Interviewer: The target is a DUF3558 family protein from Corynebacterium: MGKRILSAIAAITTAALLSSCAPATSQAPETDTDVAATTQTELPPGFYLGEEFIEIGEFNPNKVELIDLCEEIPDEVLLEAGMINNGTGGIEGSESIICTLRAQEKTLSKGDFSLISDALTKQVFQDNDLIIEPRLTKTVPGSFFYAFPSDNASCFIATETSQGLISVVYDNPFTGAPQEDLCHPALKALESIYFQLRGK

The starting binder is a nanobody: QVQLQESGGGLVQAGGSLRLSCAVSGITDPNWMAYWYRQAPGKQRELVAIIRGRTDTSYADSAKGRFTISRDNTKNTVYLQMDNLKPEDTAVYYCNARVQVYEYWGQGTQVTVSS

The predicted pose of the binder on its target:
Amino acid sequence: MGKRILSAIAAITTAALLSSCAPATSQAPETDTDVAATTQTELPPGFYLGEEFIEIGEFNPNKVELIDLCEEIPDEVLLEAGMINNGTGGIEGSESIICTLRAQEKTLSKGDFSLISDALTKQVFQDNDLIIEPRLTKTVPGSFFYAFPSDNASCFIATETSQGLISVVYDNPFTGAPQEDLCHPALKALESIYFQLRGK
Amino acid sequence: QVQLQESGGGLVQAGGSLRLSCAVSGITDPNWMAYWYRQAPGKQRELVAIIRGRTDTSYADSAKGRFTISRDNTKNTVYLQMDNLKPEDTAVYYCNARVQVYEYWGQGTQVTVSS
Repeated sequence: MGKRILSAIAAITTAALLSSCAPATSQAPETDTDVAATTQTELPPGFYLGEEFIEIGEFNPNKVELIDLCEEIPDEVLLEAGMINNGTGGIEGSESIICTLRAQEKTLSKGDFSLISDALTKQVFQDNDLIIEPRLTKTVPGSFFYAFPSDNASCFIATETSQGLISVVYDNPFTGAPQEDLCHPALKALESIYFQLRGK
Repeated sequence: QVQLQESGGGLVQAGGSLRLSCAVSGITDPNWMAYWYRQAPGKQRELVAIIRGRTDTSYADSAKGRFTISRDNTKNTVYLQMDNLKPEDTAVYYCNARVQVYEYWGQGTQVTVSS
């Protein structure tokens, strides 16, 4: 797999998140456990591509180095996320790299996934009235859904990173399904990729 | 300025064929996606075919086996080959292109299939 290490440093904190050890007891609200609640896996929001930690958060759209996500994400990660990589790699545009993958799940196999790396900020999607709010709980920090209102063909979920915007889309244009049915596969795929790569 | 210009419509007898073209100008990014829609008189517009990238195609059930969407990236043109046409295929056919957040429509081309 080709790897492009584009960011500099993975100066990662080791502090853990809020869910502290399981011993037990009801978690009384306490400010001094904020210090103790900084326990295992206290990385800032983000994930690894190879040795590089890609931090979730705002980015400079003029300094983005686009990622061929189908080449940079290991095939076993993509497969566990329900996506079959056919090995053709991403299609490079001037402002994006897009690759398309087959859905592994038989119930999803009439549709396809795509992974998108681009330099657009969340504000651009807001300015074009593309952001949607399906009734789904998002677990990837800063993520948001978008879709094109002209049809009911696809649902996108995206998050801003230090390497630009990363989106997962599930596209299945001919089902007549509610929007949420298109958004749920996209959400699950992004979650799977994020949490797999966050653990290395 | 982005423009989409459809051509190739017309009158054809049932069982015949037409090839629609949609010439796209003003988009240089090869990641544009293309769609064909149609709208029959008195009906809502419906999606007929999609092409993403070079070869990733999908079709409405009414079009499968009879219609083929394709594209020529050197000409920035998308095609809809329509074979074995039926009177119920009579509609205005619209090309739609999307790149990133932007969506563009053509003016449409009439296809009339006589019985």

Where do they meet?

Designer: The site includes the target's I91–S96 loop, a strand surface bearing I98, D112, I116 and D171, a helix with V124 and F125, and loops carrying D151 and F174. Numbering runs sequentially along each chain, without an antibody scheme. All structures and outcomes here are computed, and none is measured.

Interviewer: What do the binder mutations G53P and D56S do in CDR2?

Designer: Predicted binding improves, making this the best design so far. D56 paired with the target's R102 but sat near its acidic D112. Serine gives up the salt bridge and plausibly relieves repulsion. Proline, like glycine, only grazes target I91, though it may stiffen the loop.

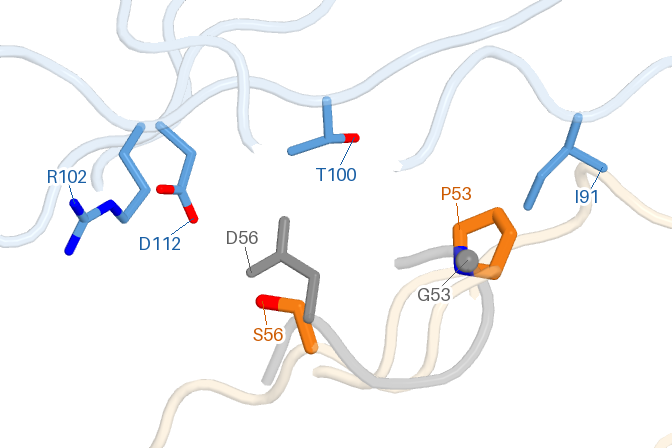
D56S and G53P near target I91, R102 and D112, with old side chains gray, new ones orange and target residues blue. These views use one predicted model apiece and draw its polar contacts as dashes; some don't hold up in repeat predictions, and the text doesn't count them.

Interviewer: And R54G in CDR2 with R98I in CDR3?

Designer: Predicted binding is essentially unchanged, so neither is kept. Glycine loses hydrogen bonds to the target's T88–G90 backbone. Isoleucine stays against target F148 but drops the bonds to S150 and D151. New contacts, including one from binder Y35 to D151, may compensate.

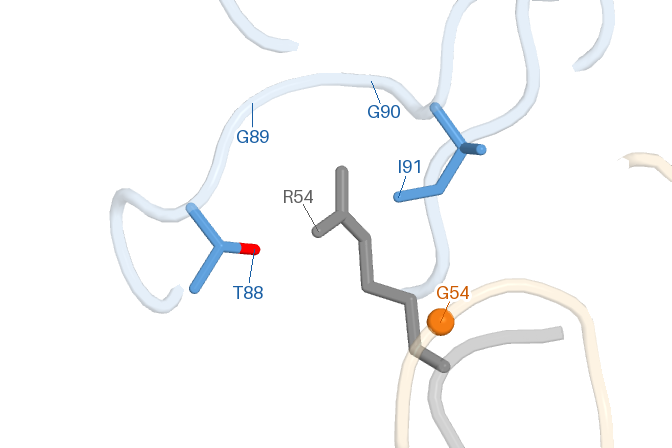
R54G beside target T88, G89, G90 and I91.

Interviewer: What about M33W in CDR1 with R98I, V99Y and Q100L in CDR3?

Designer: The calculation favors them, and all four carry forward. M33 had no stable contact, whereas tryptophan reaches the target's I98 and I116. Leucine adds target E95 to the L120 contact, tyrosine brushes E95, and isoleucine lies against F148 and D151. Better nonpolar coverage is a likely reason, though no mutation is isolated.

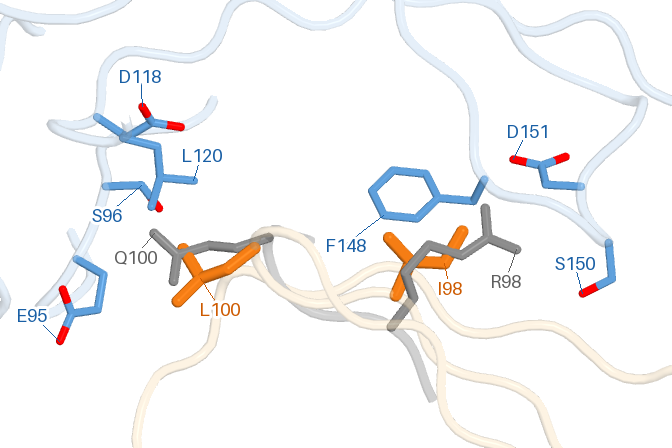
Q100L and R98I near target E95, L120, F148 and D151.

Interviewer: How do R54K and CDR3's Y102T compare?

Designer: The calculation shows little difference, and the best design so far stands. Lysine preserves arginine's contacts with target G89 and I91 and adds a bond to T88. Threonine replaces a tyrosine that only skimmed the target.

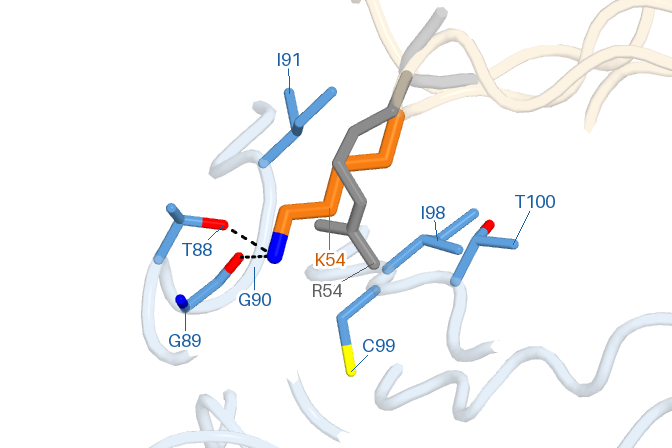
R54K beside target T88, G89 and I91.

Interviewer: Suppose we take R52I in CDR2 and E103F in CDR3?

Designer: That candidate is predicted to bind worse. Isoleucine cannot make arginine's salt bridges to target D112 and D171, and phenylalanine loses glutamate's hydrogen bonds to S150. Both still touch the target, but nonpolar contact seems a poor substitute here.

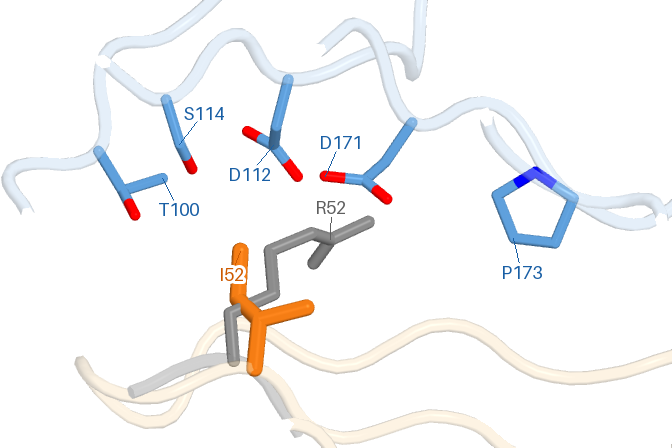
R52I near target T100, D112 and D171.

Interviewer: What happens with R54G and Y59E, both in CDR2?

Designer: Predicted binding is stronger, and this becomes the best design so far. Glycine gives up the bond to target G89 and most contact with I91, while position 59 remains at the fringe of F174. The contacts don't explain the gain.

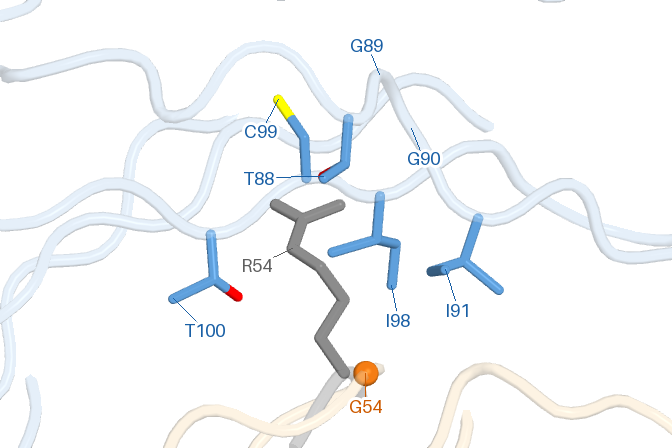
R54G alongside target G89, G90 and I91.

Interviewer: From there, R52Q and G54S?

Designer: The pair is computed to be unfavorable. Glutamine hydrogen-bonds to target T100, D112, S114 and D171, and serine also bonds to T100. These neutral bonds apparently cannot replace salt bridges to two aspartates.

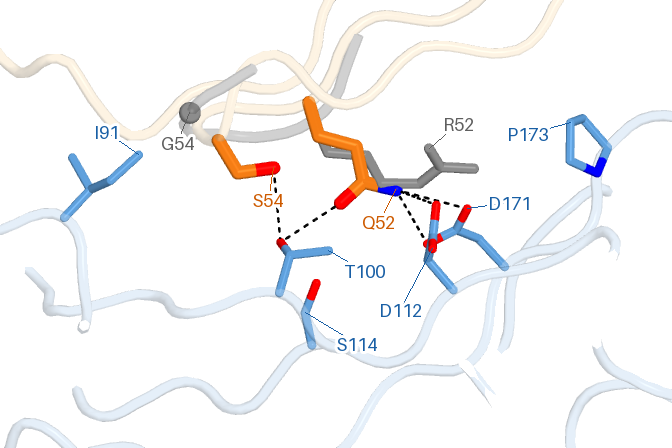
R52Q and G54S near target T100, D112, S114 and D171.

Interviewer: How about S58D and E59Y in CDR2, with I98R and Y102F?

Designer: Predicted binding is reduced. The restored arginine meets target F148 and F156 without regaining its D151 salt bridge, possibly leaving its charge poorly satisfied. The other three keep similar contacts, while binder L47 and I50 lose target P173.

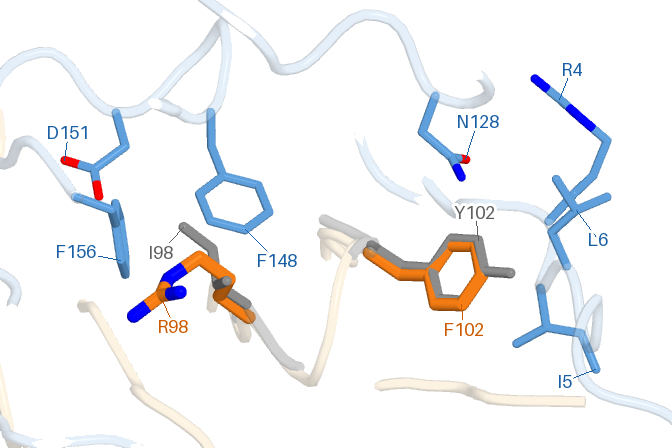
I98R and Y102F near target N128, F148, D151 and F156.

Interviewer: And CDR1's Y35M with S58P?

Designer: The calculation disfavors them. Methionine cannot reproduce tyrosine's hydrogen bond to target D151, and proline loses serine's contact with F174. Either loss could matter.

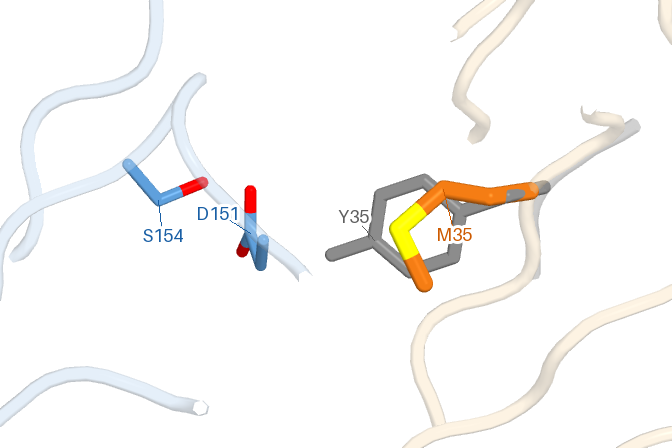
Y35M beside target D151 and S154.

Interviewer: What of Y35F, S58H, L100Q and CDR3's V101T?

Designer: Predicted binding is weaker. Phenylalanine still touches target D151 but lacks the bonding hydroxyl. Glutamine loosens contact with E95 and L120, and threonine brings a polar group to V124, F125 and L130. These changes may outweigh histidine's new bond to D112.

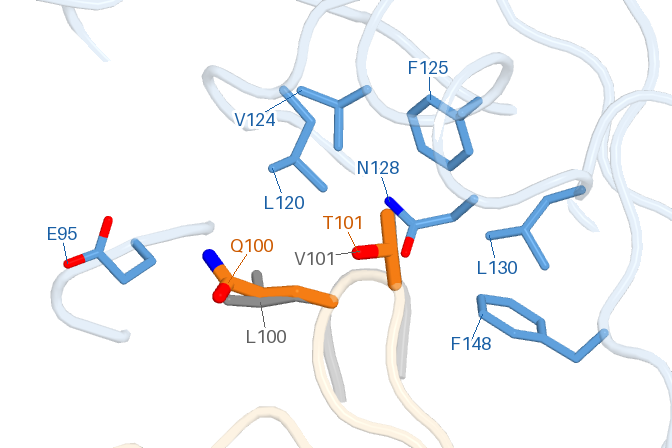
V101T and L100Q near target E95, L120, V124, F125 and L130.

Interviewer: Take N31V and W33T in CDR1, with I98F and L100G.

Designer: This candidate is predicted to bind far worse. Valine loses asparagine's hydrogen bonds to target I91 and S96, threonine no longer reaches I98 and I116, and glycine hardly meets L120. Phenylalanine keeps isoleucine's partners. Lost nonpolar coverage probably contributes.

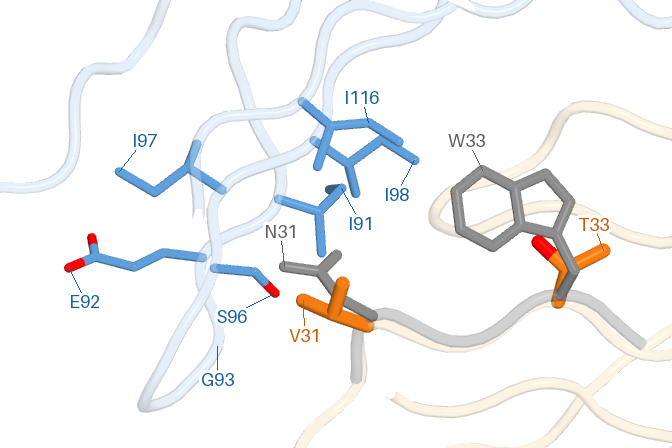
N31V and W33T near target I91, S96, I98 and I116.

Interviewer: What about Y35M, S58T, Y102L and E103K?

Designer: Together they are computed to be unfavorable. Methionine leaves target D151, lysine drops glutamate's bonds to S150, and binder Y37 and W105 also lose S150. Threonine adds P173 and leucine stays peripheral, so a looser hold on the S150–D151 loop is the likeliest cause.

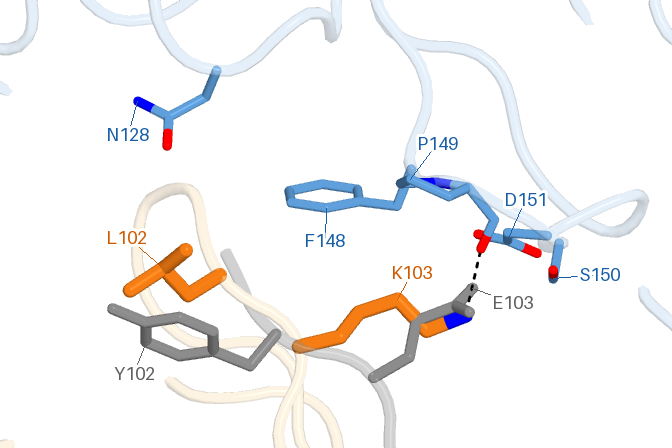
E103K and Y102L near target N128, F148 and S150.

Interviewer: And W33I with Y99G?

Designer: Predicted binding is much weaker. Isoleucine is hydrophobic but seems too short to reach target I98 and I116 as tryptophan did. Y99 only brushed target E95, though glycine could make CDR3 floppier.

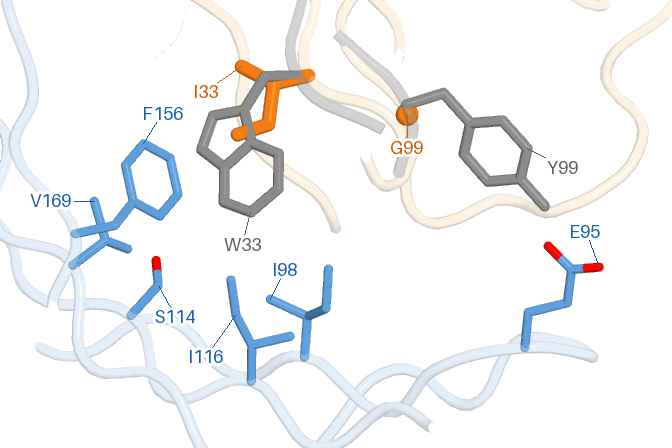
W33I and Y99G near target E95, I98 and I116.

Interviewer: How does R52Q fare alongside S58D?

Designer: It is disfavored by the calculation. Glutamine bonds to target T100 and D171, but both salt bridges are gone. Aspartate touches P173 and F174 while adding negative charge near an already acidic surface, which may hurt too.

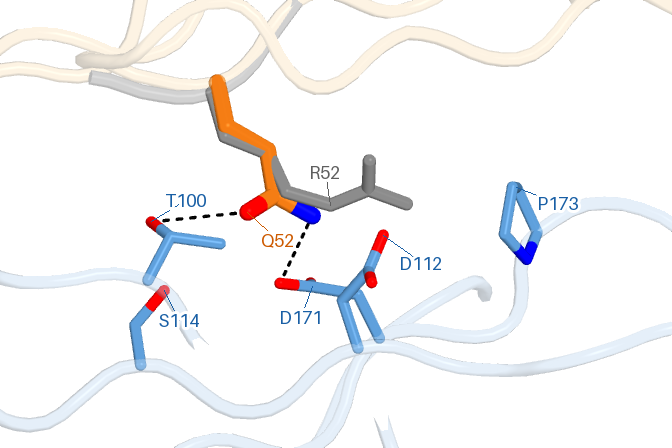
R52Q near target T100, D112 and D171.

Interviewer: What do S58M and E59F give?

Designer: Reduced predicted binding. Methionine adds target P173 to serine's F174 contact, and phenylalanine stays as peripheral as glutamate. The contacts offer no clear reason for the decline.

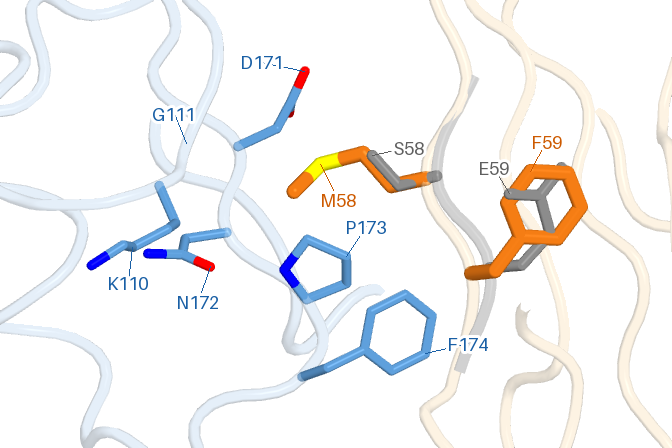
S58M and E59F beside target P173 and F174.

Interviewer: Consider R52K, G54Y, Y99A and Y102S.

Designer: The calculation strongly disfavors the set. Lysine keeps both salt bridges, and tyrosine bonds extensively to the target backbone around G89–I91 and I98. However, binder P53 loses target I98, and binder D29 nears the like-charged E95. Positions 99 and 102 lose only light contacts. Altered loop positioning is possible, but the cause is unresolved.

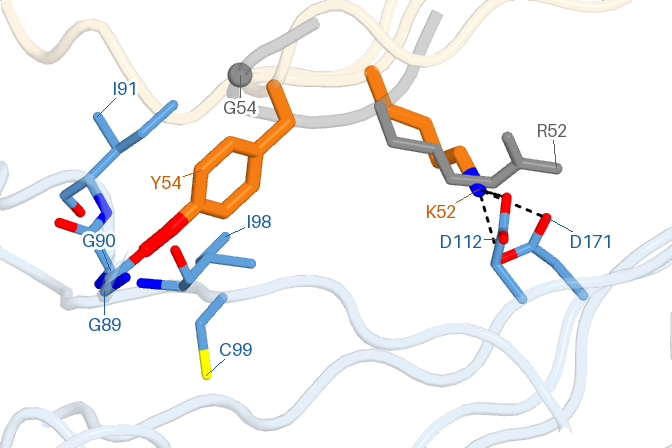
G54Y and R52K near target G89, I91, I98, D112 and D171.

Interviewer: And N31G with I98L?

Designer: Predicted binding is about the same, so neither is adopted. Leucine keeps isoleucine's contacts with target F148 and D151. Glycine loses the hydrogen bonds to I91 and S96, suggesting they matter less than they appear to.

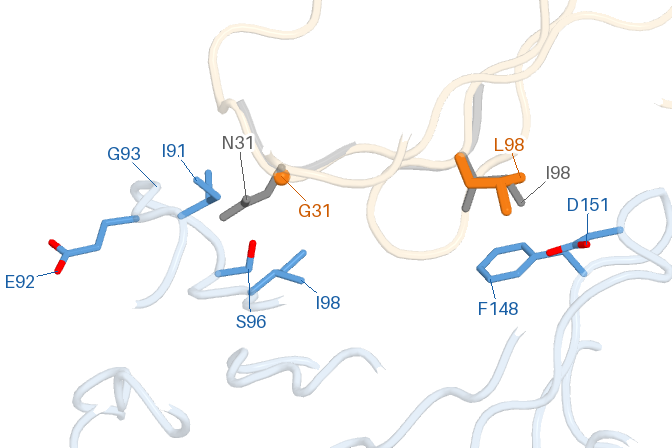
N31G and I98L near target I91, S96, F148 and D151.

Interviewer: What about CDR1's A34M with V101A?

Designer: These leave predicted binding essentially unchanged. Neither residue at 34 holds a target contact. Alanine retains target F125 while losing V124, N128 and L130, so valine's full coverage seems dispensable in this pairing.

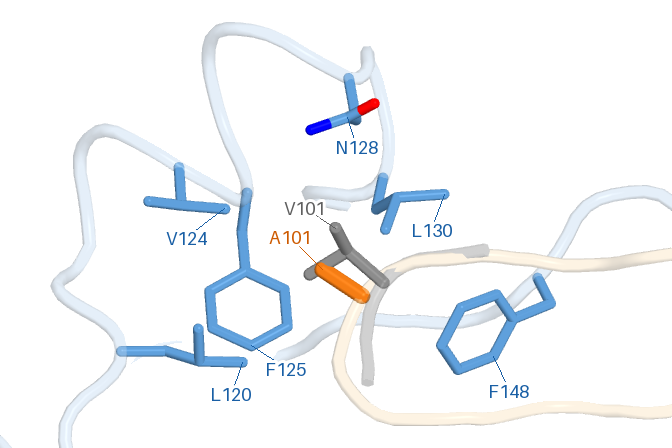
V101A beside target V124, F125, N128 and L130.

Interviewer: Which design is best overall?

Designer: The one carrying M33W, G53P, R54G, D56S, Y59E, R98I, V99Y and Q100L. It is predicted to bind far better than the start, with a confidently modelled interface.

Its sequence is: QVQLQESGGGLVQAGGSLRLSCAVSGITDPNWWAYWYRQAPGKQRELVAIIRPGTSTSEADSAKGRFTISRDNTKNTVYLQMDNLKPEDTAVYYCNAIYLVYEYWGQGTQVTVSS

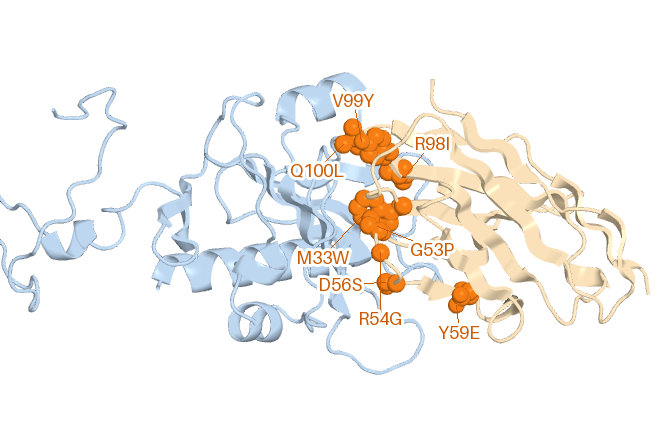
The whole final complex, with the target pale blue, the binder pale orange and side chains that differ from the start as orange spheres.

Interviewer: What does this target want from a binder?

Designer: The predictions favor nonpolar coverage framed by specific polar partners, though mutations came in groups, so individual roles are inferred. On the binder, that means a large aromatic at 33 over target I98 and I116, an aliphatic residue at 98 against F148, and leucine at 100 against L120. The polar partners are R52 for target D112 and D171, Y35 for D151, and E103 for S150.

They also favor P53, G54 and small, neutral serines at 56 and 58, and keeping Y99 and E59, whose contacts reveal little. Positions 31 and 101 can tolerate smaller residues. Avoid shrinking W33, neutralizing R52, removing Y35's hydroxyl or placing an acid beside target D112, and don't assume that extra contacts mean stronger predicted binding.